# Mutating a minibinder against a Polyangiaceae peptidylprolyl isomerase

Our target is a peptidylprolyl isomerase from Polyangiaceae: MRLRLLANIIVPLVATGCCNAGSDPSQSAQPSTSAAPPAASAAPSAAETPAPAPTAERQIAGAAHILITWKGAERAPKTVTRSKEDAKKRAEEVLKQVKDGKATFEELVAKYTDDEISKAANGALGNFERNAMPPAFADATFAMEVGKTSDIVETPQGFHIIKRTR

Our starting minibinder is: GFPNFREDEYGFMMYYMMQMMQDIMEDLKEKGKDELYRQFRRLFRRMLRYFRRNPNRDGRFFRRFYRRFQRLMREYDQ

Folding the sequences together gives this model.
Amino acid sequence: MRLRLLANIIVPLVATGCCNAGSDPSQSAQPSTSAAPPAASAAPSAAETPAPAPTAERQIAGAAHILITWKGAERAPKTVTRSKEDAKKRAEEVLKQVKDGKATFEELVAKYTDDEISKAANGALGNFERNAMPPAFADATFAMEVGKTSDIVETPQGFHIIKRTR
Amino acid sequence: GFPNFREDEYGFMMYYMMQMMQDIMEDLKEKGKDELYRQFRRLFRRMLRYFRRNPNRDGRFFRRFYRRFQRLMREYDQ
């Protein structure tokens, strides 16, 4: 279960609230061997704070997605009972409809997505740095022009059809 | 220091917290911890409502939700 590690990644600011005048750097004993969490919170050069005016900076993109998942995939809703093979066929059906242009991306999100959170926002995920996403998702997003839609991208969570929004 | 996200990245951070809360709520439900489950569920529903209206919401709402999330996480870790 990776939940404590994720919370610790987000919370390290609080752990250093004890003015570092004494320099007691003893928080390094966390054994985190969990494989491949999104390294989103890793090493932003915090020493370069405050990042006031962005220059030619961090690679930032925005995206929306349609997630088609299968029983047993990471965070798959319990209502999803389809196999990975059937999920792939379903994702191919969605991609065809995107390419045919007969339905909007947002309509296909509403009809097909298994991502309950982004469904409420027409598939939107917001804006993120490259290293905040699984490599396959990030690579696909950053490789395409704004406004374009990807082919099918597989991650541990499922099959994604990604629309780059920024 | 506090993670220094650009103002336009707070929407994604809210999305990520909501994903974590889904995992936590499933765990709490399996363990029968009903009161803490309901507290996470209430926070989750509030966050989802704001996320739906604007997935790139400003940092004031993010910080408010983040502080509430941190308090609940301290109870979860006990």

Every structure here, and every verdict on whether binding rises, falls or holds, is computed rather than measured.

## Asn56Glu

We begin in a binder loop with Asn56Glu, where the asparagine has no lasting contact with the target. The mutation is predicted to be harmless. The binder shifts, but glutamate finds no partner either, and the starting design remains the current lead.

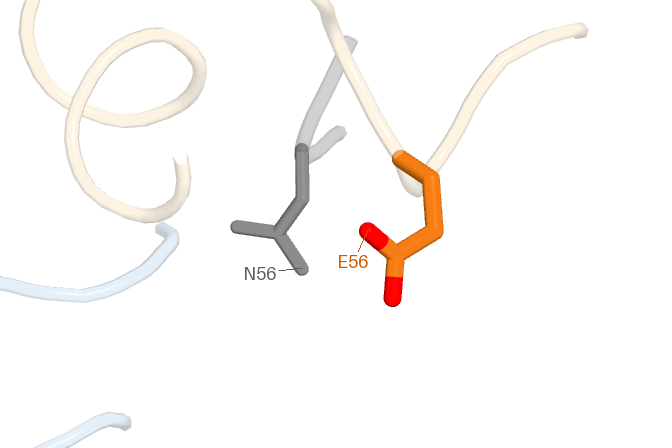
Asn56Glu, with the old side chain gray and the new one orange; target residues, blue in close-ups, are too distant to appear here. Each close-up shows one of several predicted models, with close polar atoms joined by dashes; the description keeps to bonds found in a majority of the models.

## Phe12His

Phe12His changes a ring in helix 1 that rests against the target's Phe128, Ala132 and Met133. Predicted binding holds steady. Histidine keeps two of those partners and hydrogen-bonds to the target's Leu125 backbone, perhaps an even trade. We keep phenylalanine.

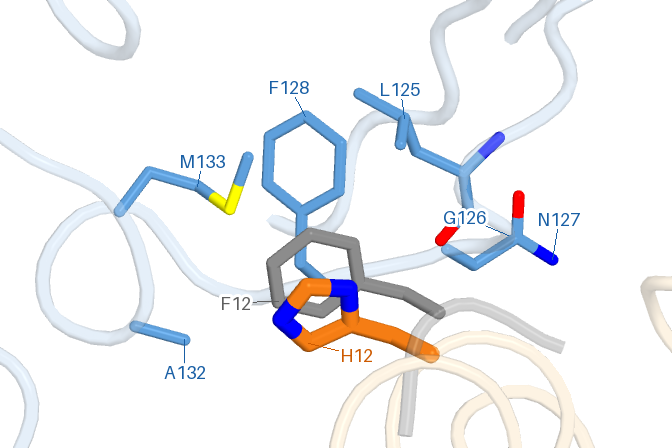
Phe12His beside target residues Leu125, Phe128 and Met133.

## Phe2Lys/Asp8Glu/Tyr15Lys/Asp23Glu

Here the binder's Phe2 has no steady partner, while Asp8 and Asp23 pair with target Arg166 and Arg75. Its Tyr15 hydrogen-bonds to target Asp115 and lies against Ile117, Ser118 and Leu125.

This mutant scores below the current lead. Both glutamates form salt bridges, and Lys15 pairs with target Asp115. Losing the tyrosine ring may be the cost, but we cannot separate the four mutations.

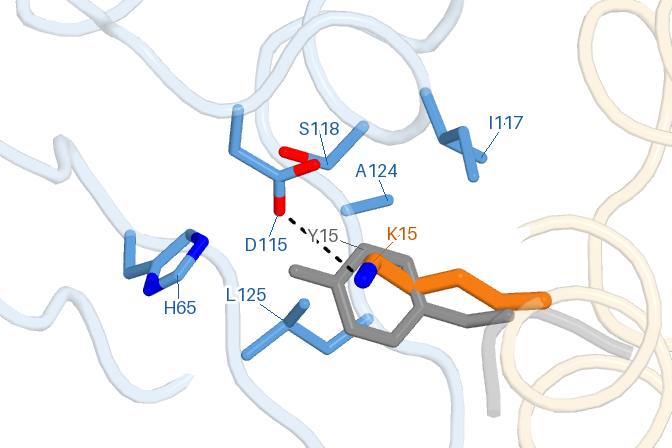
Tyr15Lys with target residues Asp115, Ile117 and Leu125.

## Tyr15Asp

Now Tyr15Asp alone replaces that same ring. The modelled interface deteriorates sharply, and the binder can no longer be placed reliably. Aspartate is probably too short to cover the target's Ile117 and Leu125, and would bring negative charge toward its Asp115.

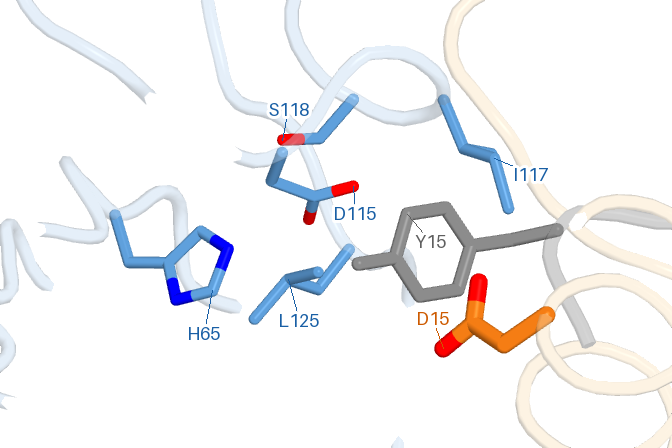
Tyr15Asp with target residues Asp115, Ile117 and Leu125.

## Phe51Tyr

Over in helix 2, Phe51Tyr adds a hydroxyl to a ring touching the target's Ile117 and Ala121. This is predicted to strengthen binding. Tyrosine stays against Ala121 and hydrogen-bonds to the target's Ala124 backbone, which may help seat this version of the binder. The mutant becomes the current lead.

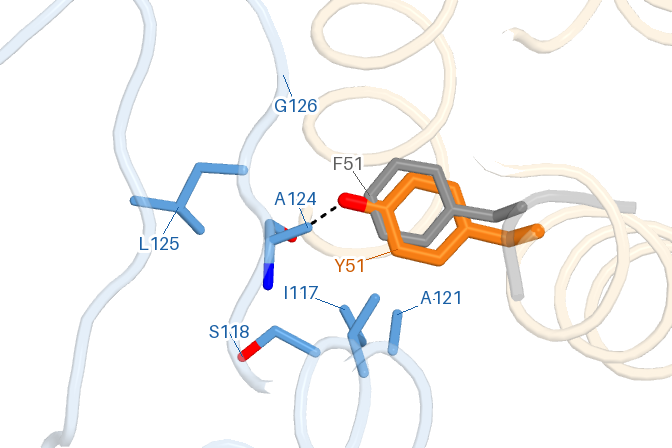
Phe51Tyr near target residues Ile117, Ala121 and Ala124.

## Met20Glu

Met20Glu puts a charge where methionine leans on the target's Ile10. The mutant scores level with the current lead, so we leave it. Glutamate forms a salt bridge with target Arg75, possibly offset by lost packing at Ile10 and between binder Asp23 and that arginine.

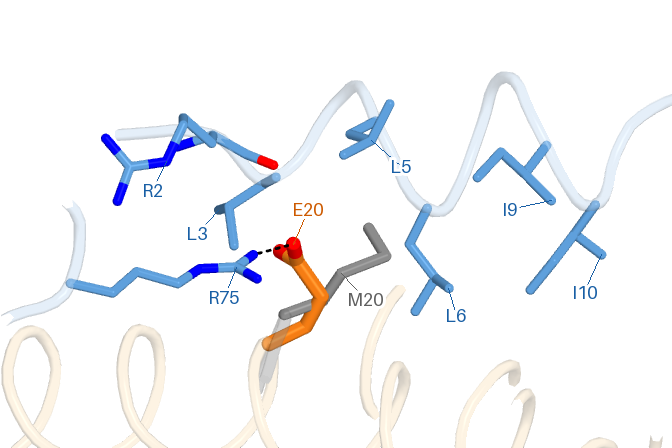
Met20Glu with target residues Leu6, Ile10 and Arg75.

## Gly11Ala

Gly11Ala adds a methyl group where the binder just grazes target Leu125. Predicted binding is unchanged. Alanine only brushes Leu125 and neighbouring Gly126, apparently burying too little to matter, and glycine stays.

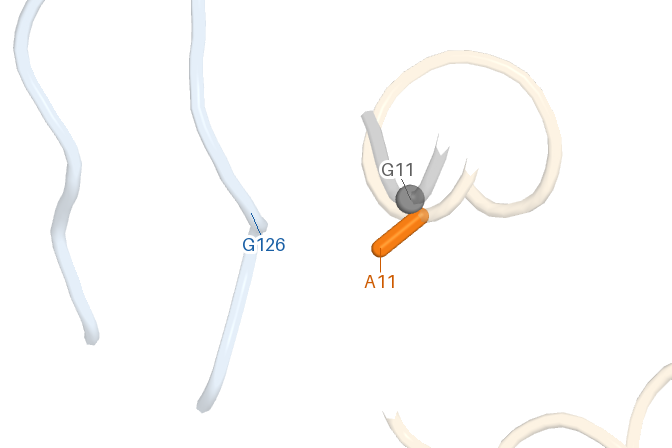
Gly11Ala beside target Gly126.

## Met73Leu

In helix 3, Met73Leu replaces a side chain with no regular target partner. The swap is predicted to be harmless. Leucine does not engage the target either, and we move on without it.

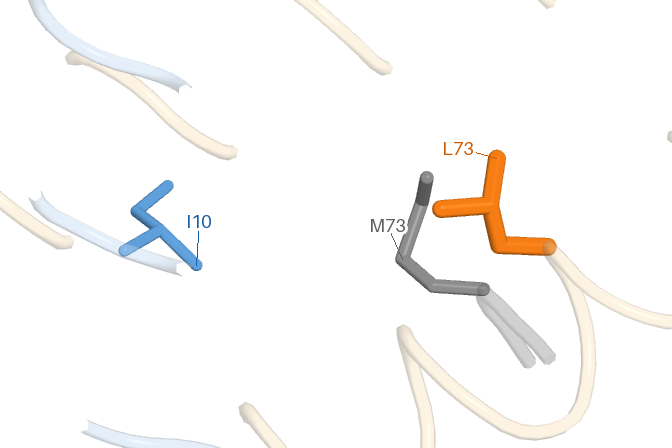
Met73Leu with target Ile10.

## Tyr66Glu

Tyr66Glu exchanges a ring lying on target Ile9 for an acid. The modelled interface neither improves nor deteriorates. Glutamate gives up the contact, which suggests that this packing contributes little. The current lead stands.

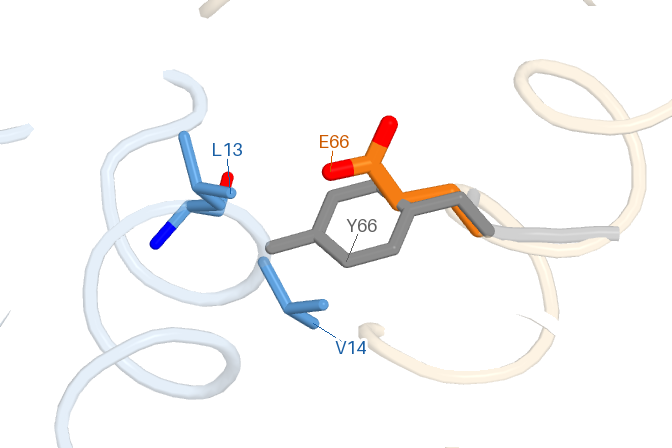
Tyr66Glu with target residues Leu13 and Val14.

## Phe12Tyr

What about a hydroxyl on the binder's Phe12, which now touches target Gly126, Phe128, Ala132 and Met133? Phe12Tyr is predicted to weaken binding. Tyrosine gains a hydrogen bond to the Ala132 backbone but leaves Gly126. Since histidine is tolerated, the trouble may be the extra length more than polarity.

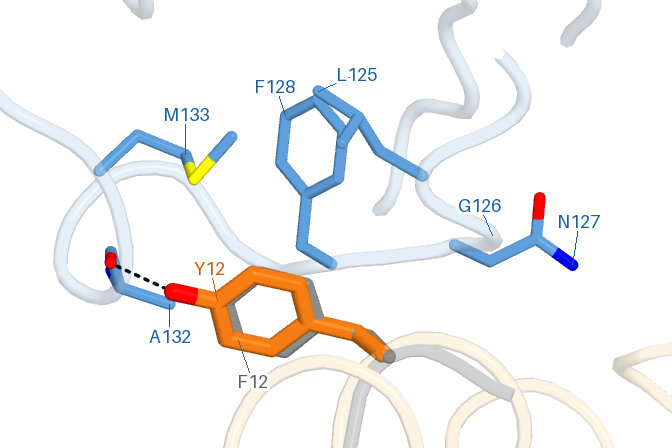
Phe12Tyr among target residues Gly126, Phe128, Ala132 and Met133.

## Glu9Phe/Phe12Leu/Phe69Tyr/Tyr76Phe

This mutant changes Phe12 again, along with binder Glu9, which pairs with target Arg58 but sits near the like-charged Glu129. The binder's Phe69 and Tyr76 lack steady contacts.

The set is predicted to be harmless, and we pass over it. Leu12 retains only target Met133, while Phe9 spreads across target Ile60 and Asn127 through Glu129. One gain in packing may cover the other's loss.

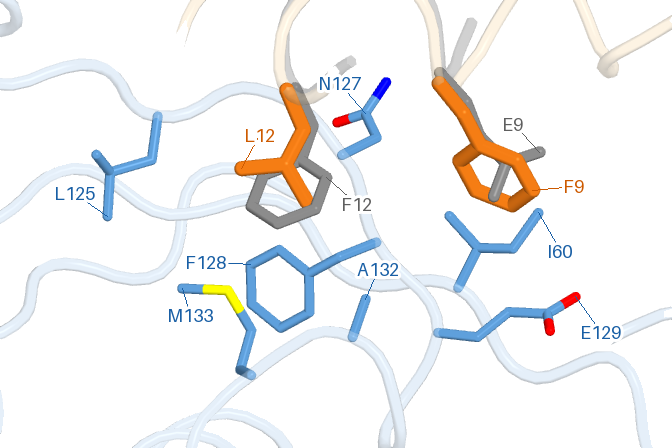
Phe12Leu and Glu9Phe with target residues Ile60, Phe128, Glu129 and Met133.

## Phe5Tyr/Asp8Asn/Tyr15Asn/Asp77Glu

The binder's Phe5 skims target Leu5, and its Asp77 has no steady partner. Its Asp8 holds target Asn127 and Arg166, and its Tyr15 covers the patch around target Asp115.

Together these mutations are predicted to destabilize the complex severely. No dependable arrangement emerges, so we have no new contacts to read. The result echoes Tyr15Asp, though removing the charge from Asp8 could also matter.

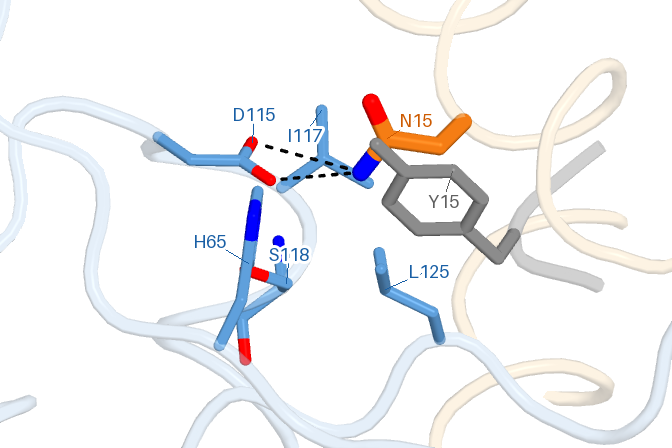
Tyr15Asn with target residues Asp115, Ile117 and Leu125.

## Phe5Leu/Arg6Leu/Glu9Asp/Met13Asn

Alongside the lightly engaged Phe5, we change binder Arg6 and Glu9, both touching target Arg58, and binder Met13, which has no stable contact. The combination is predicted to be harmful.

Asn13 hydrogen-bonds to the target backbone at Leu125 and Asn127, but Leu6 and Asp9 disengage. Binder Asp8 also loses its links to target Asn127 and Arg166, and these losses plausibly outweigh the new bonds.

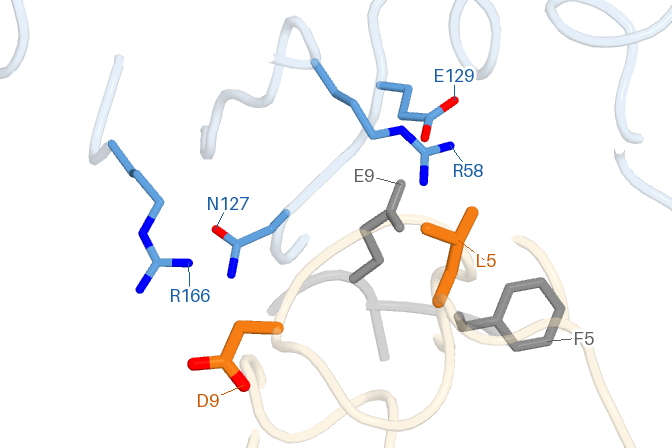
Phe5Leu and Glu9Asp with target residues Arg58, Glu129 and Arg166.

## Phe5Pro/Met13Tyr/Glu26Asp/Tyr66Leu

Phe5 and Met13 change again, now with binder Glu26, which pairs with target Lys78, and binder Tyr66, which rests on target Ile9. This mutant scores about even with the current lead and is set aside. Tyr13 reaches target Leu13, and Leu66 meets target Ile10 and Val14, perhaps compensating for the salt bridge that the shorter Asp26 drops.

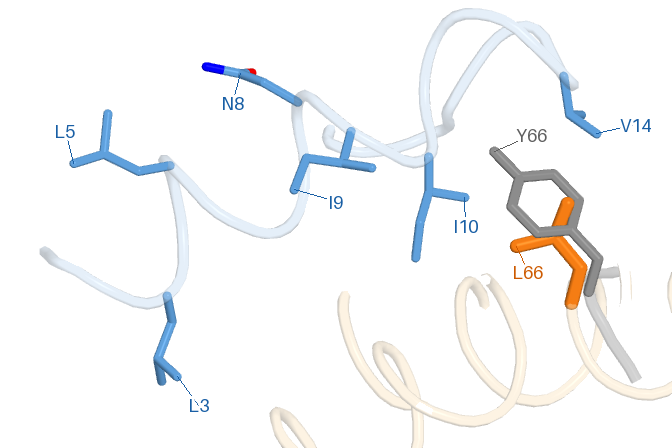
Tyr66Leu with target residues Ile9, Ile10 and Val14.

## Tyr16Gln/Gln19Arg/Met20Glu/Arg52Ala

In the current lead, Tyr16 lightly brushes target Leu6, Ile10 and Val11, while Gln19 lies against target Arg75 and Ile117. The binder's Met20 and Arg52 touch target Ile10 and Ala120, respectively.

The modelled interface improves, and all four mutations enter the current lead. Arg19 keeps the old contacts and adds a hydrogen bond to target Gln157. Glu20 meets target Leu6 and pairs with Arg75, Gln16 grazes target Ala132, and Ala52 still touches Ala120.

Notice that Arg19 puts a positive charge near the target's Arg75. Glu20, neutral in its effect alone, may ease that repulsion, but no single mutation can take the credit.

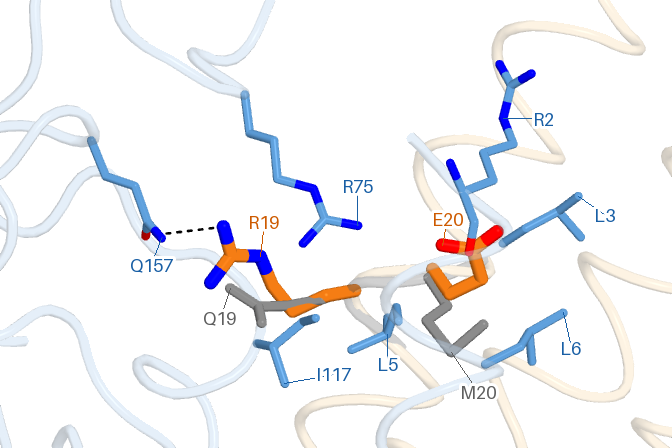
Gln19Arg and Met20Glu with target residues Leu6, Arg75, Ile117 and Gln157.

## Glu9Phe/Phe12His/Glu26Lys/Tyr66Lys

Here we replace the binder's Glu9 and Glu26, salt-bridged to target Arg58 and Lys78, plus its Phe12 and Tyr66, which lie on the target's Phe128 patch and Ile10. Predicted binding stays about the same, and the current lead is retained.

Phe9 again covers target Ile60, and His12 again bonds to the target's Leu125 backbone. Neither lysine makes firm contact, so the old interactions at those two positions seem replaceable.

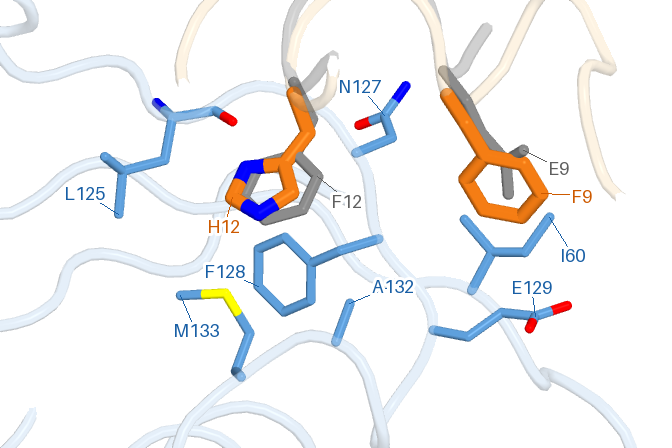
Phe12His and Glu9Phe with target residues Ile60, Leu125, Phe128 and Met133.

## Ile24Val/Glu26Asp/Tyr51Phe/Gln70Arg

The binder's Ile24 and Gln70 have no lasting partners, its Glu26 pairs with target Lys78, and its Tyr51 bonds to target Ala124. This set is predicted to be harmless, and we do not adopt it.

Asp26 loses the salt bridge, and Phe51 keeps target Ile117 and Ala121 without the hydrogen bond. The contacts do not explain why undoing an earlier gain costs so little here.

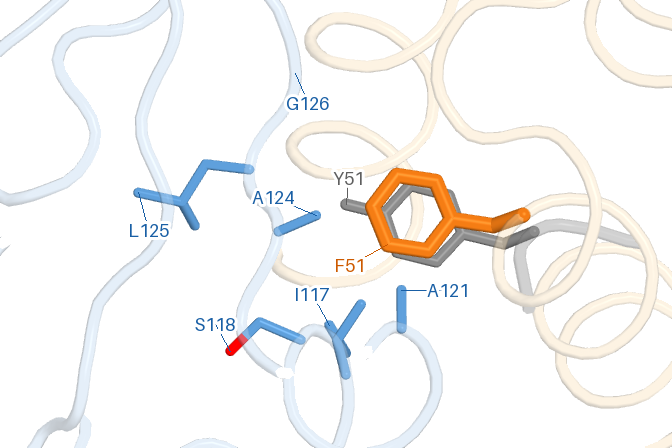
Tyr51Phe near target residues Ile117, Ala121 and Ala124.

## What this target wants

Our best design carries Tyr16Gln/Gln19Arg/Met20Glu/Phe51Tyr/Arg52Ala and scores far above the start, with a confidently predicted interface.

Its sequence is: GFPNFREDEYGFMMYQMMREMQDIMEDLKEKGKDELYRQFRRLFRRMLRYYARNPNRDGRFFRRFYRRFQRLMREYDQ

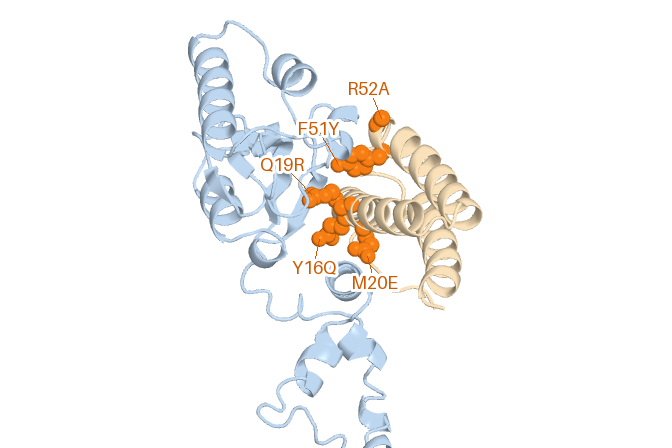
The final complex, with the target pale blue, the binder pale orange and side chains that differ from the start as orange spheres.

Above all, the predictions favor keeping binder Tyr15, whose ring covers target Ile117 and Leu125 and whose hydroxyl can bond to Asp115. Every mutant replacing it scores lower. The binder's Met18, Phe44 and Leu48 also surround Ile117, though none is tested. At binder position 12, phenylalanine or histidine suits the target's Phe128 and Met133, and an acid at position 8 maintains the link to target Arg166.

The predicted gains come from Tyr51, whose hydroxyl is not needed in every background, and from Gln16, Arg19, Glu20 and Ala52 as a group, with new polar contacts to target Arg75 and Gln157. Binder positions 26 and 66 appear forgiving.

The predictions argue against a charged or small polar residue at position 15 and against tyrosine at position 12. They also counsel caution about disturbing the contacts of Asp8, even in exchange for new hydrogen bonds nearby.